# Designing a minibinder for asparaginyl-tRNA synthetase

The target is asparaginyl-tRNA synthetase from Bacilli.

Target sequence: METIRIIDSPKHVNEIVKIGVWVTNKRSSGKIAFLQLRDGSGFFQGVVLKNNISEEKFTQAKELRQETSLYVTGEIHEDKRSHFGYEIQINDFEIVGESEDYPITPKEHGIDFY

Starting binder: HHHRHYSRREQLAVIRIGIPILRILLRLVKRAAEDSPLIQLVLIFIDEVAEIMGLGFGYGDPGFTVSHRGLIEVIKDRIEILQNRRRELRRQ

In silico complex, binder last:
């Protein structure tokens, strides 16, 4: 398993790689977490599926904070919808350092419950 | 003060229509080109259903781009969420 930078992704399509990254944003629901990831070479999206990772790691992924540093392990896939053209399907990660407490909080639009 | 909320009956009605629509959209997305405008319309539909159901998906994450493969998984996940919610509401 090779450790790479994001910019090297085109060379590793359908291969399992390891990348040192920061989480710049996160969105999750149900059995899926989407992470926006960057390193010094670029940024792209990581996808965490509940069924492809341990339950403990999936719960942790849904709770990741902005600017958390981690190593992600996963398979590189082509993605023509993104500007970069690639994404990583994550099957494991290791947190290296957590950010300051900046919440990644959705803005509410038009629905209040009282 | 009174704010909009959705009753059990209203949520069941949304689910009854929403699951078949999501199944059709899943088939269409699987066959669509990765850059098809259909993809964005599907995301809008999913976000509208999420707001009605109080699911929280689709808020506050500017700049997210859902890949074609990612959208397929989102649609599958949303169907399962609605199926589970339907079972929960029927037990009440």
């Amino acid at each position: 398993m090779e450790t790479i930078r994001i910019i090297d992704s085109p060379k590793h399509v359908n291969e399992i790689v390891k990348i040192g990254v920061w989480v710049t944003n996160k969105r999750s629901s149900g059995k899926i977490a989407f992470l926006q990831l960057r390193d010094g070479s670029g940024f792209f999206q990581g996808v965490v599926l509940k069924n492809n990772i341990s339950e403990e790691k999936f719960t942790q992924a849904k709770e990741l904070r902005q600017e958390t540093s981690l190593y992600v392990t996963g398979e590189i896939h082509e993605d023509k919808r993104s500007h970069f053209g690639y994404e990583i399907q994550i099957n494991d990660f290791e947190i290296v350092g957590e950010s300051e407490d900046y919440p990644i909080t959705p803005k509410e639009h038009g629905i209040d419950f009282y | 003060h009174h704010h909009r909320h959705y009753s059990r009956r209203e949520q069941l009605a949304v689910i009854r229509i929403g699951i078949p629509i999501l199944r059709i959209l899943l088939r269409l997305v699987k066959r669509a080109a990765e850059d098809s405008p259909l993809i964005q319309l599907v995301l809008i539909f999913i976000d509208e259903v999420a707001e009605i159901m109080g699911l929280g998906f689709g808020y506050g994450d500017p700049g997210f781009t859902v890949s074609h493969r990612g959208l397929i998984e989102v649609i599958k996940d949303r169907i399962e969420i609605l199926q589970n919610r339907r079972r929960e509401l029927r037990r009440q």

All structures and binding effects described here are computed predictions, not measurements.

## H3F+E34K

The first candidate changes two binder loop residues: His3, which has no stable contact with the target, and Glu34, which rests against the target's Lys80 and hydrogen-bonds to its backbone. As a variant of the starting baseline, H3F+E34K is predicted to be a weaker binder.

No reliable bound arrangement emerges. Lys34 may be repelled by the target's Lys80 and Arg81, though its effect cannot be separated from that of H3F. Neither mutation is kept.

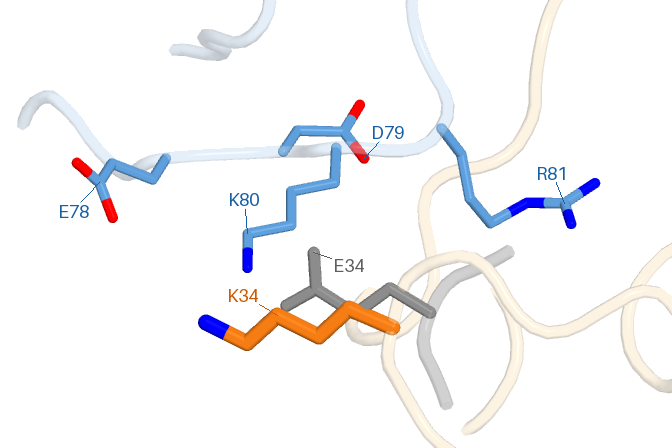
E34K overlaid on the earlier pose near target Glu78, Asp79, Lys80 and Arg81, with the old side chain gray, the new one orange and target residues blue. In every panel, a dashed line is a polar contact in that particular model; the text counts only contacts that most of the models share.

## D61Q

Asp61, in the binder's long loop, only grazes the target's Arg27. In the prediction, D61Q appears to have no real effect on binding.

The binder shifts, and Gln61 hydrogen-bonds to that arginine. Giving up a charge attraction for a hydrogen bond may be an even trade. The baseline stays.

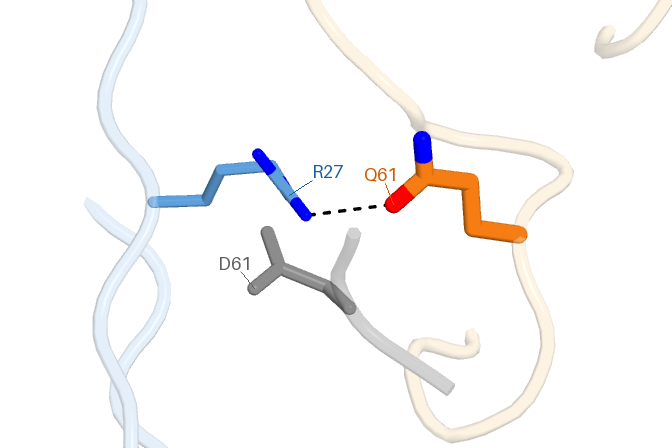
D61Q beside target Arg27, with the old binder overlaid on the new pose.

## Y59H

Tyr59, in the same loop, makes no consistent contact with the target. With Y59H installed, the design is expected to prove an equivalent binder.

His59 finds no lasting partner either, which may explain the tie, although the pose moves and the binder's Gly63 gains a backbone hydrogen bond to target Gln36. Tyrosine is retained.

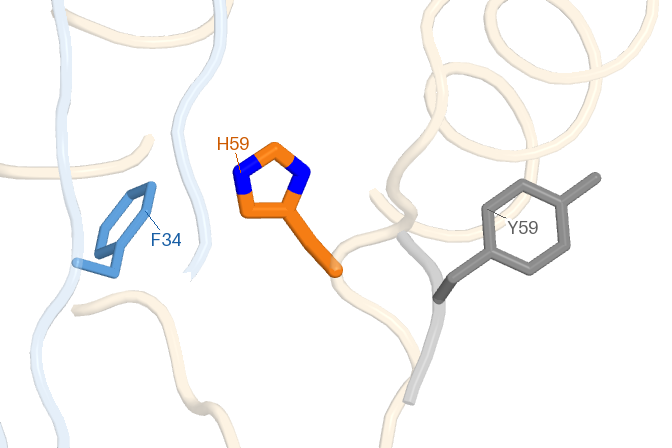
Y59H near target Phe34, with the old binder overlaid on the new pose.

## R69H

Arg69, on the binder's third helix, lies against the target's His77 and hydrogen-bonds to it. Given R69H, the model would expect essentially unaltered binding.

The shorter His69 leans on target Gln89 instead, so one contact plausibly substitutes for another, while the binder's Phe57 loses touch with target Arg27. The mutation is not adopted.

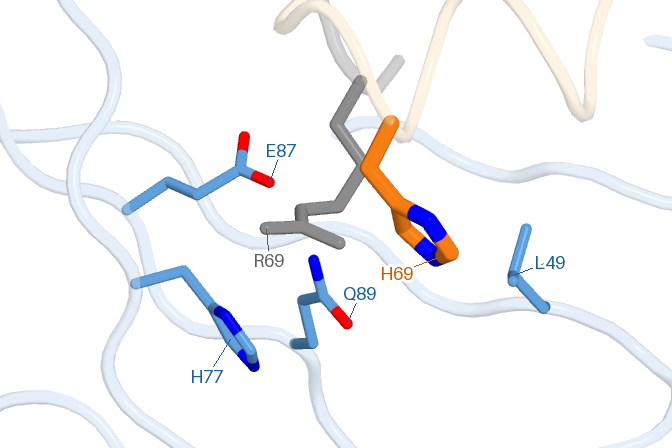
R69H among target Leu49, His77, Glu87 and Gln89.

## F57P

The binder's loop residue Phe57 lies across the target's Arg27, Ser28 and Ser29. It seems from the modelling that the F57P variant binds more strongly than the baseline.

Pro57 merely brushes Arg27, but the binder settles differently. Its Tyr59 hydrogen-bonds to the backbone of target Ser29 and its Gly63 backbone to target Gln36, while its Phe64 leaves target Phe34. Proline restricts backbone motion, so a better loop shape may outweigh the lost aromatic surface. F57P joins the baseline.

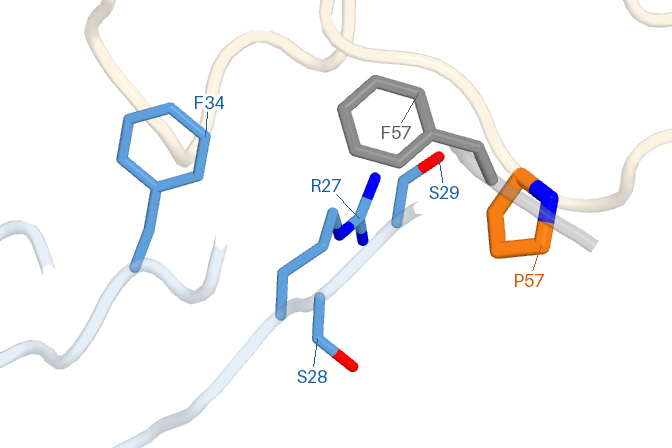
F57P with target Arg27, Ser28, Ser29 and Phe34.

## I39P

Ile39, in the binder's second helix, sits against the target's Arg81. As a variant of the new baseline, I39P is computed to be a weaker binder.

Pro39 still meets Arg81, but contacts rearrange elsewhere: the binder's Phe64 regains target Phe34, for instance, while its Asp77 stops packing against target Gly30 and Lys31. Proline may distort the helix and disturb how the binder sits. Ile39 stays.

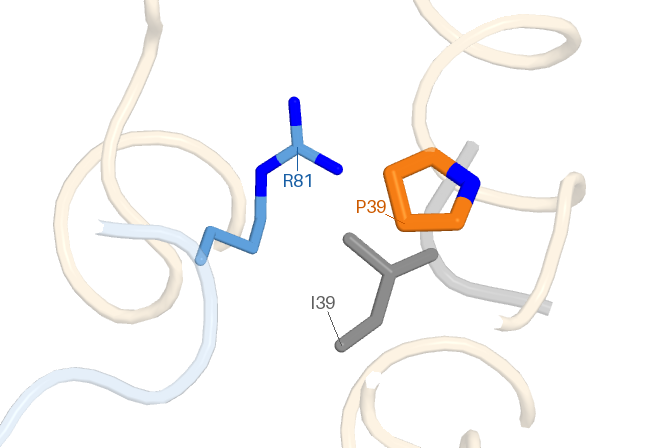
I39P next to target Arg81.

## E34P+L55Q

Both mutations fall in binder loops, where Glu34 touches the target's Lys80 and Leu55 has no regular target partner. E34P+L55Q appears to improve predicted binding greatly.

Pro34 keeps the Lys80 contact, and Gln55 stays off the interface. The binder's Pro57 and Phe64 now meet target Ser29 and Phe34, respectively, and its His68 backbone bonds to target Asp79, while links to target Gln36 and Gln45 are lost. Proline may stiffen its loop, or glutamine may suit solvent better than leucine, but neither can be credited alone. Both are carried forward.

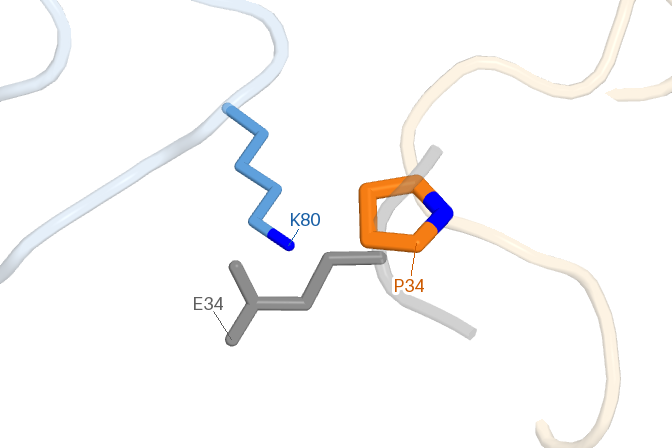
E34P next to target Lys80.

## E73W

Glu73, on the binder's third helix, rests on the target's Leu49. With E73W installed, the design is predicted to prove a far inferior binder.

Trp73 spreads over target Ile32, Val47, Leu49 and Gln89. Yet the binder's Pro57 lets go of target Ser29, and its Gly58 backbone loses a hydrogen bond to target Arg27. The bulky ring may gain local packing at the expense of the loop's fit. Glu73 remains.

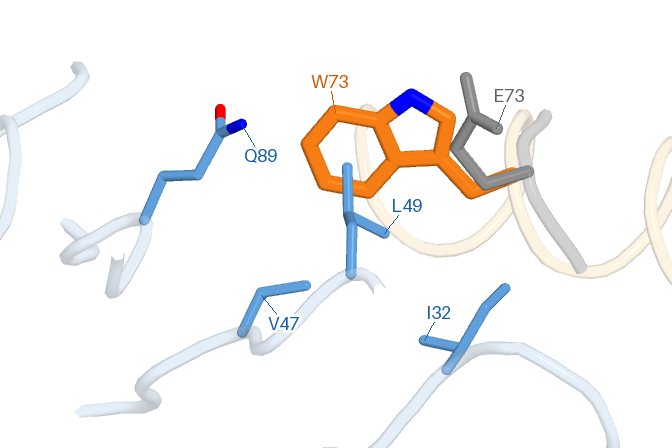
E73W among target Ile32, Val47, Leu49 and Gln89.

## S36L

Ser36, in the binder's second helix, makes only glancing contact with the target's Arg81. Given S36L, the model would expect improved binding.

Leu36 is just as peripheral, so direct contact does not explain the gain. Elsewhere, backbone hydrogen bonds form from the binder's Pro34 to target Arg81 and from its Thr65 to target Gln45, while some packing against target Lys80 and Ser29 disappears. S36L enters the baseline.

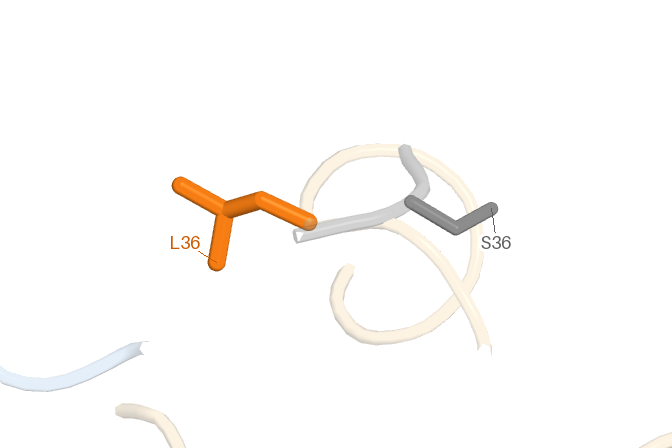
S36L, with no target residue near enough to draw.

## F64E

Phe64, in the binder's long loop, nestles against the target's Arg27 and Phe34. It seems from the prediction that the F64E variant binds far less strongly than the baseline.

The binder can no longer be placed with confidence. Glutamate could in principle pair with the arginine, but it probably cannot replace a flat, nonpolar ring against these side chains. The candidate is set aside.

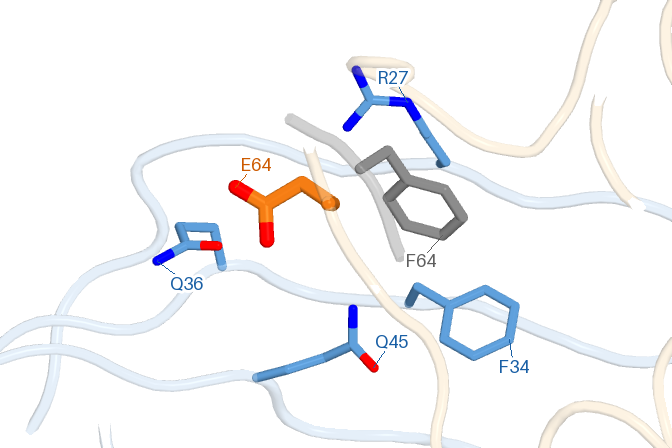
F64E overlaid on the earlier pose, with target Arg27, Phe34, Gln36 and Gln45.

## Q40D

Gln40, in the binder's second helix, has no persistent contact with the target. As a variant of the baseline, Q40D is modelled as a much weaker binder.

Asp40 forms a salt bridge with target Arg81, but that arginine loses its bond to the binder's Pro34 backbone. The binder's Gly58 and Val66 also part from target Arg27 and Phe34, respectively. The new charge pair may pull the interface out of a better arrangement, and aspartate is also a poor helix former. Gln40 is kept.

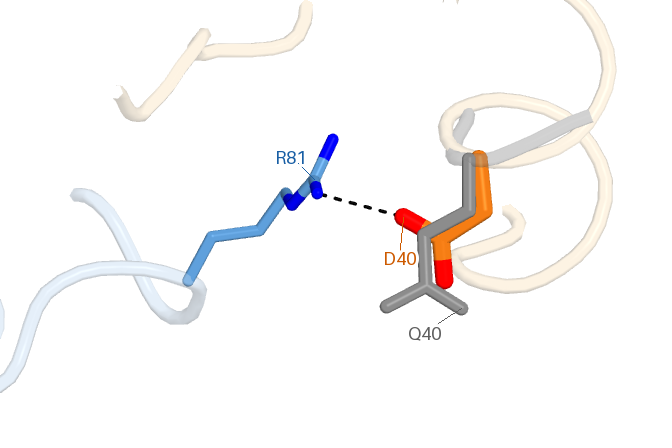
Q40D beside target Arg81, with the old binder overlaid on the new pose.

## F64D

This candidate puts aspartate in place of the binder's Phe64, the ring lying against target Arg27 and Phe34. F64D appears to impair predicted binding severely.

As with glutamate, no convincing complex forms. Acids of both lengths fare badly, suggesting that the trouble is the lost ring or the cost of burying a charge. The baseline is unchanged.

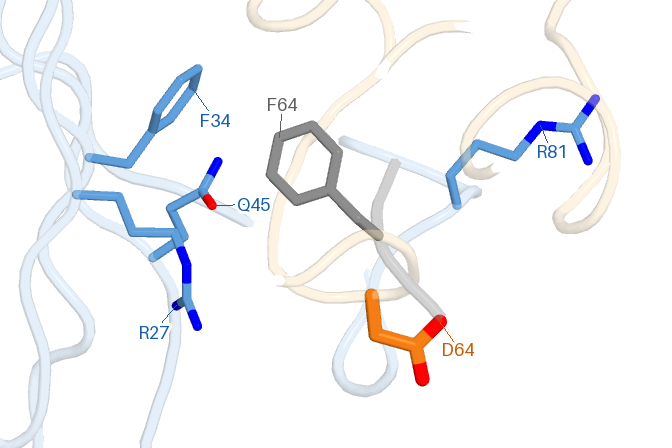
F64D with target Arg27, Phe34, Gln45 and Arg81.

## P34D+G58N

These binder loop residues both hydrogen-bond through their backbones, Pro34 to the target's Arg81 and Gly58 to its Arg27. With P34D+G58N installed, the design is expected to prove a markedly inferior binder.

Both bonds vanish, the new residues only skim the target, and the binder's Asp77 slips off target Ile32. Proline's rigidity and glycine's freedom may each support a backbone shape that the replacements do not, though either mutation could be responsible. Both are dropped.

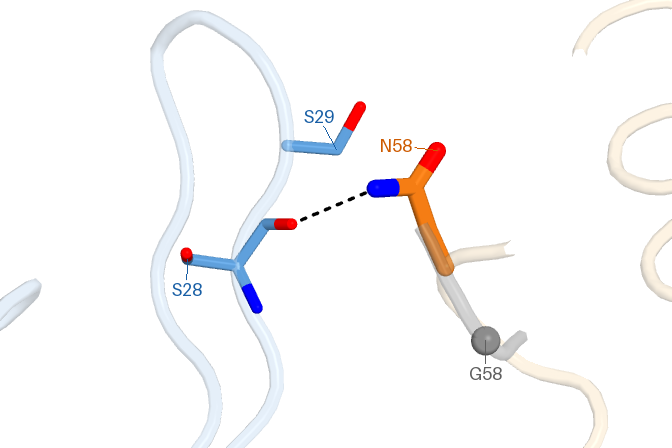
G58N near target Ser28 and Ser29, with the old binder overlaid on the new pose.

## R78P

Arg78, within the binder's third helix, hydrogen-bonds to the target's Ser29. Given R78P, the model would expect sharply diminished binding.

The prediction yields no dependable placement. Proline cannot make the side-chain bond and lacks the backbone NH that a helix needs, so it likely disrupts a segment carrying much of the interface. Arg78 stays.

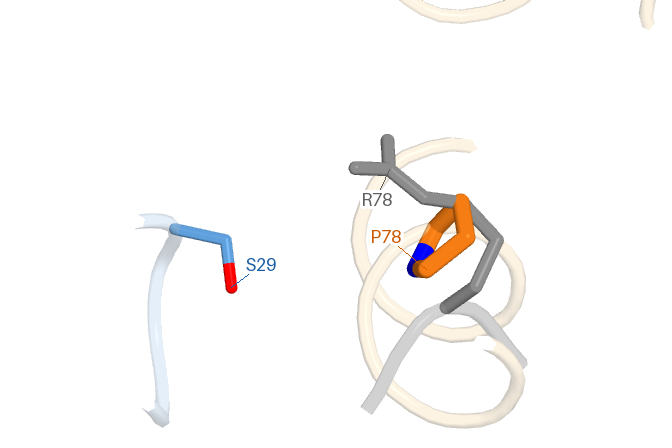
R78P near target Ser29.

## G56N+L71A

Neither Gly56, in the binder's long loop, nor Leu71, in its third helix, is in sustained contact with the target. It seems from the computation that the G56N+L71A variant binds more strongly than the baseline.

The replacements make no sustained contact either, but the binder's Pro57 now presses on target Ser29 and its Glu80 on target Lys31. The benefit is presumably indirect, perhaps through how loop and helix fit together, and cannot be assigned to one mutation. Both are kept.

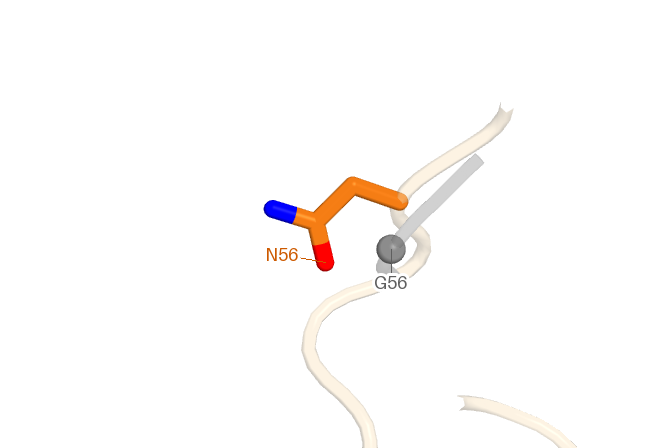
G56N, with no target residue close enough to show.

## R78T

Here threonine replaces the binder's Arg78, the helix residue that hydrogen-bonds to target Ser29. As a variant of the baseline, R78T is predicted to be a weaker binder.

Thr78 has no firm target contact, and the binder's Thr65 loses its backbone bond to target Gln45. New contacts elsewhere, including one from the binder's Tyr59 to the target's Ser29 backbone, apparently do not compensate. Together with R78P, this suggests that arginine's reach and its comfort in a helix matter here. R78T is not kept.

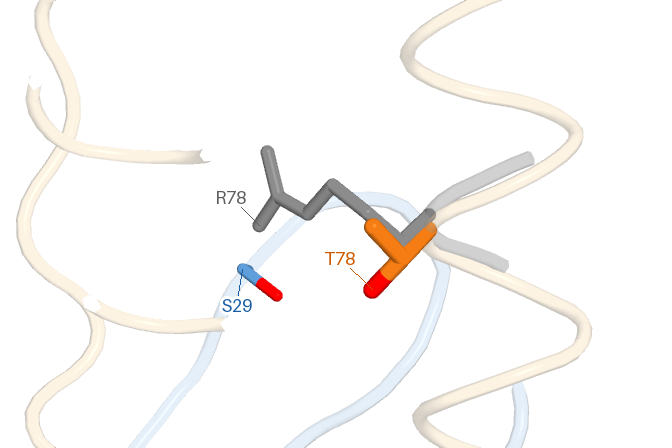
R78T near target Ser29.

## What this target wants from a binder

The best design overall carries E34P+S36L+L55Q+G56N+F57P+L71A and is predicted to bind far better than the start, with a confidently modelled interface.

Final binder: HHHRHYSRREQLAVIRIGIPILRILLRLVKRAAPDLPLIQLVLIFIDEVAEIMGQNPGYGDPGFTVSHRGAIEVIKDRIEILQNRRRELRRQ

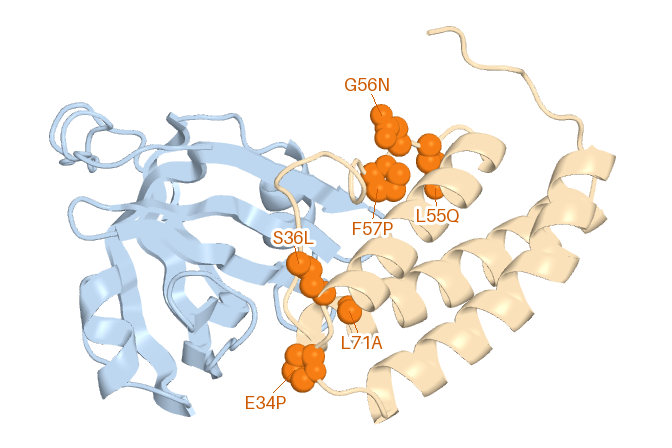
The final complex, with the target pale blue, the binder pale orange and side chains that differ from the start as orange spheres.

The predictions favor aromatic and nonpolar side chains over the target's strands. The binder's Tyr59 and Phe64 cover target Arg27 and Phe34, its Val66 also meets Phe34, and its Val74 spans target Ile32 and Phe34. Of these, Phe64 has the clearest support from the variants.

Polar contacts surround that patch. The binder's acidic Asp61 and Glu80 form salt bridges with target Arg27 and Lys31, respectively. Its Asp77 hydrogen-bonds to the target's Lys31 backbone, its Ser67 to target Glu87, and its long Arg78 to target Ser29. The target's Arg81 lies against the binder's nonpolar Ile39.

Loop shape seems important too, since the binder's Gly58, Thr65 and Val66 bond to the target through their backbones. The predictions favor proline at binder position 57 and leucine at 36, along with E34P+L55Q and G56N+L71A as pairs, although these residues touch the target little or not at all.

They disfavor acids at binder position 64, proline at helical positions 39 and 78, and threonine at 78. They also disfavor tryptophan at 73 and aspartate at 40, where an attractive new contact comes with losses across the rest of the interface.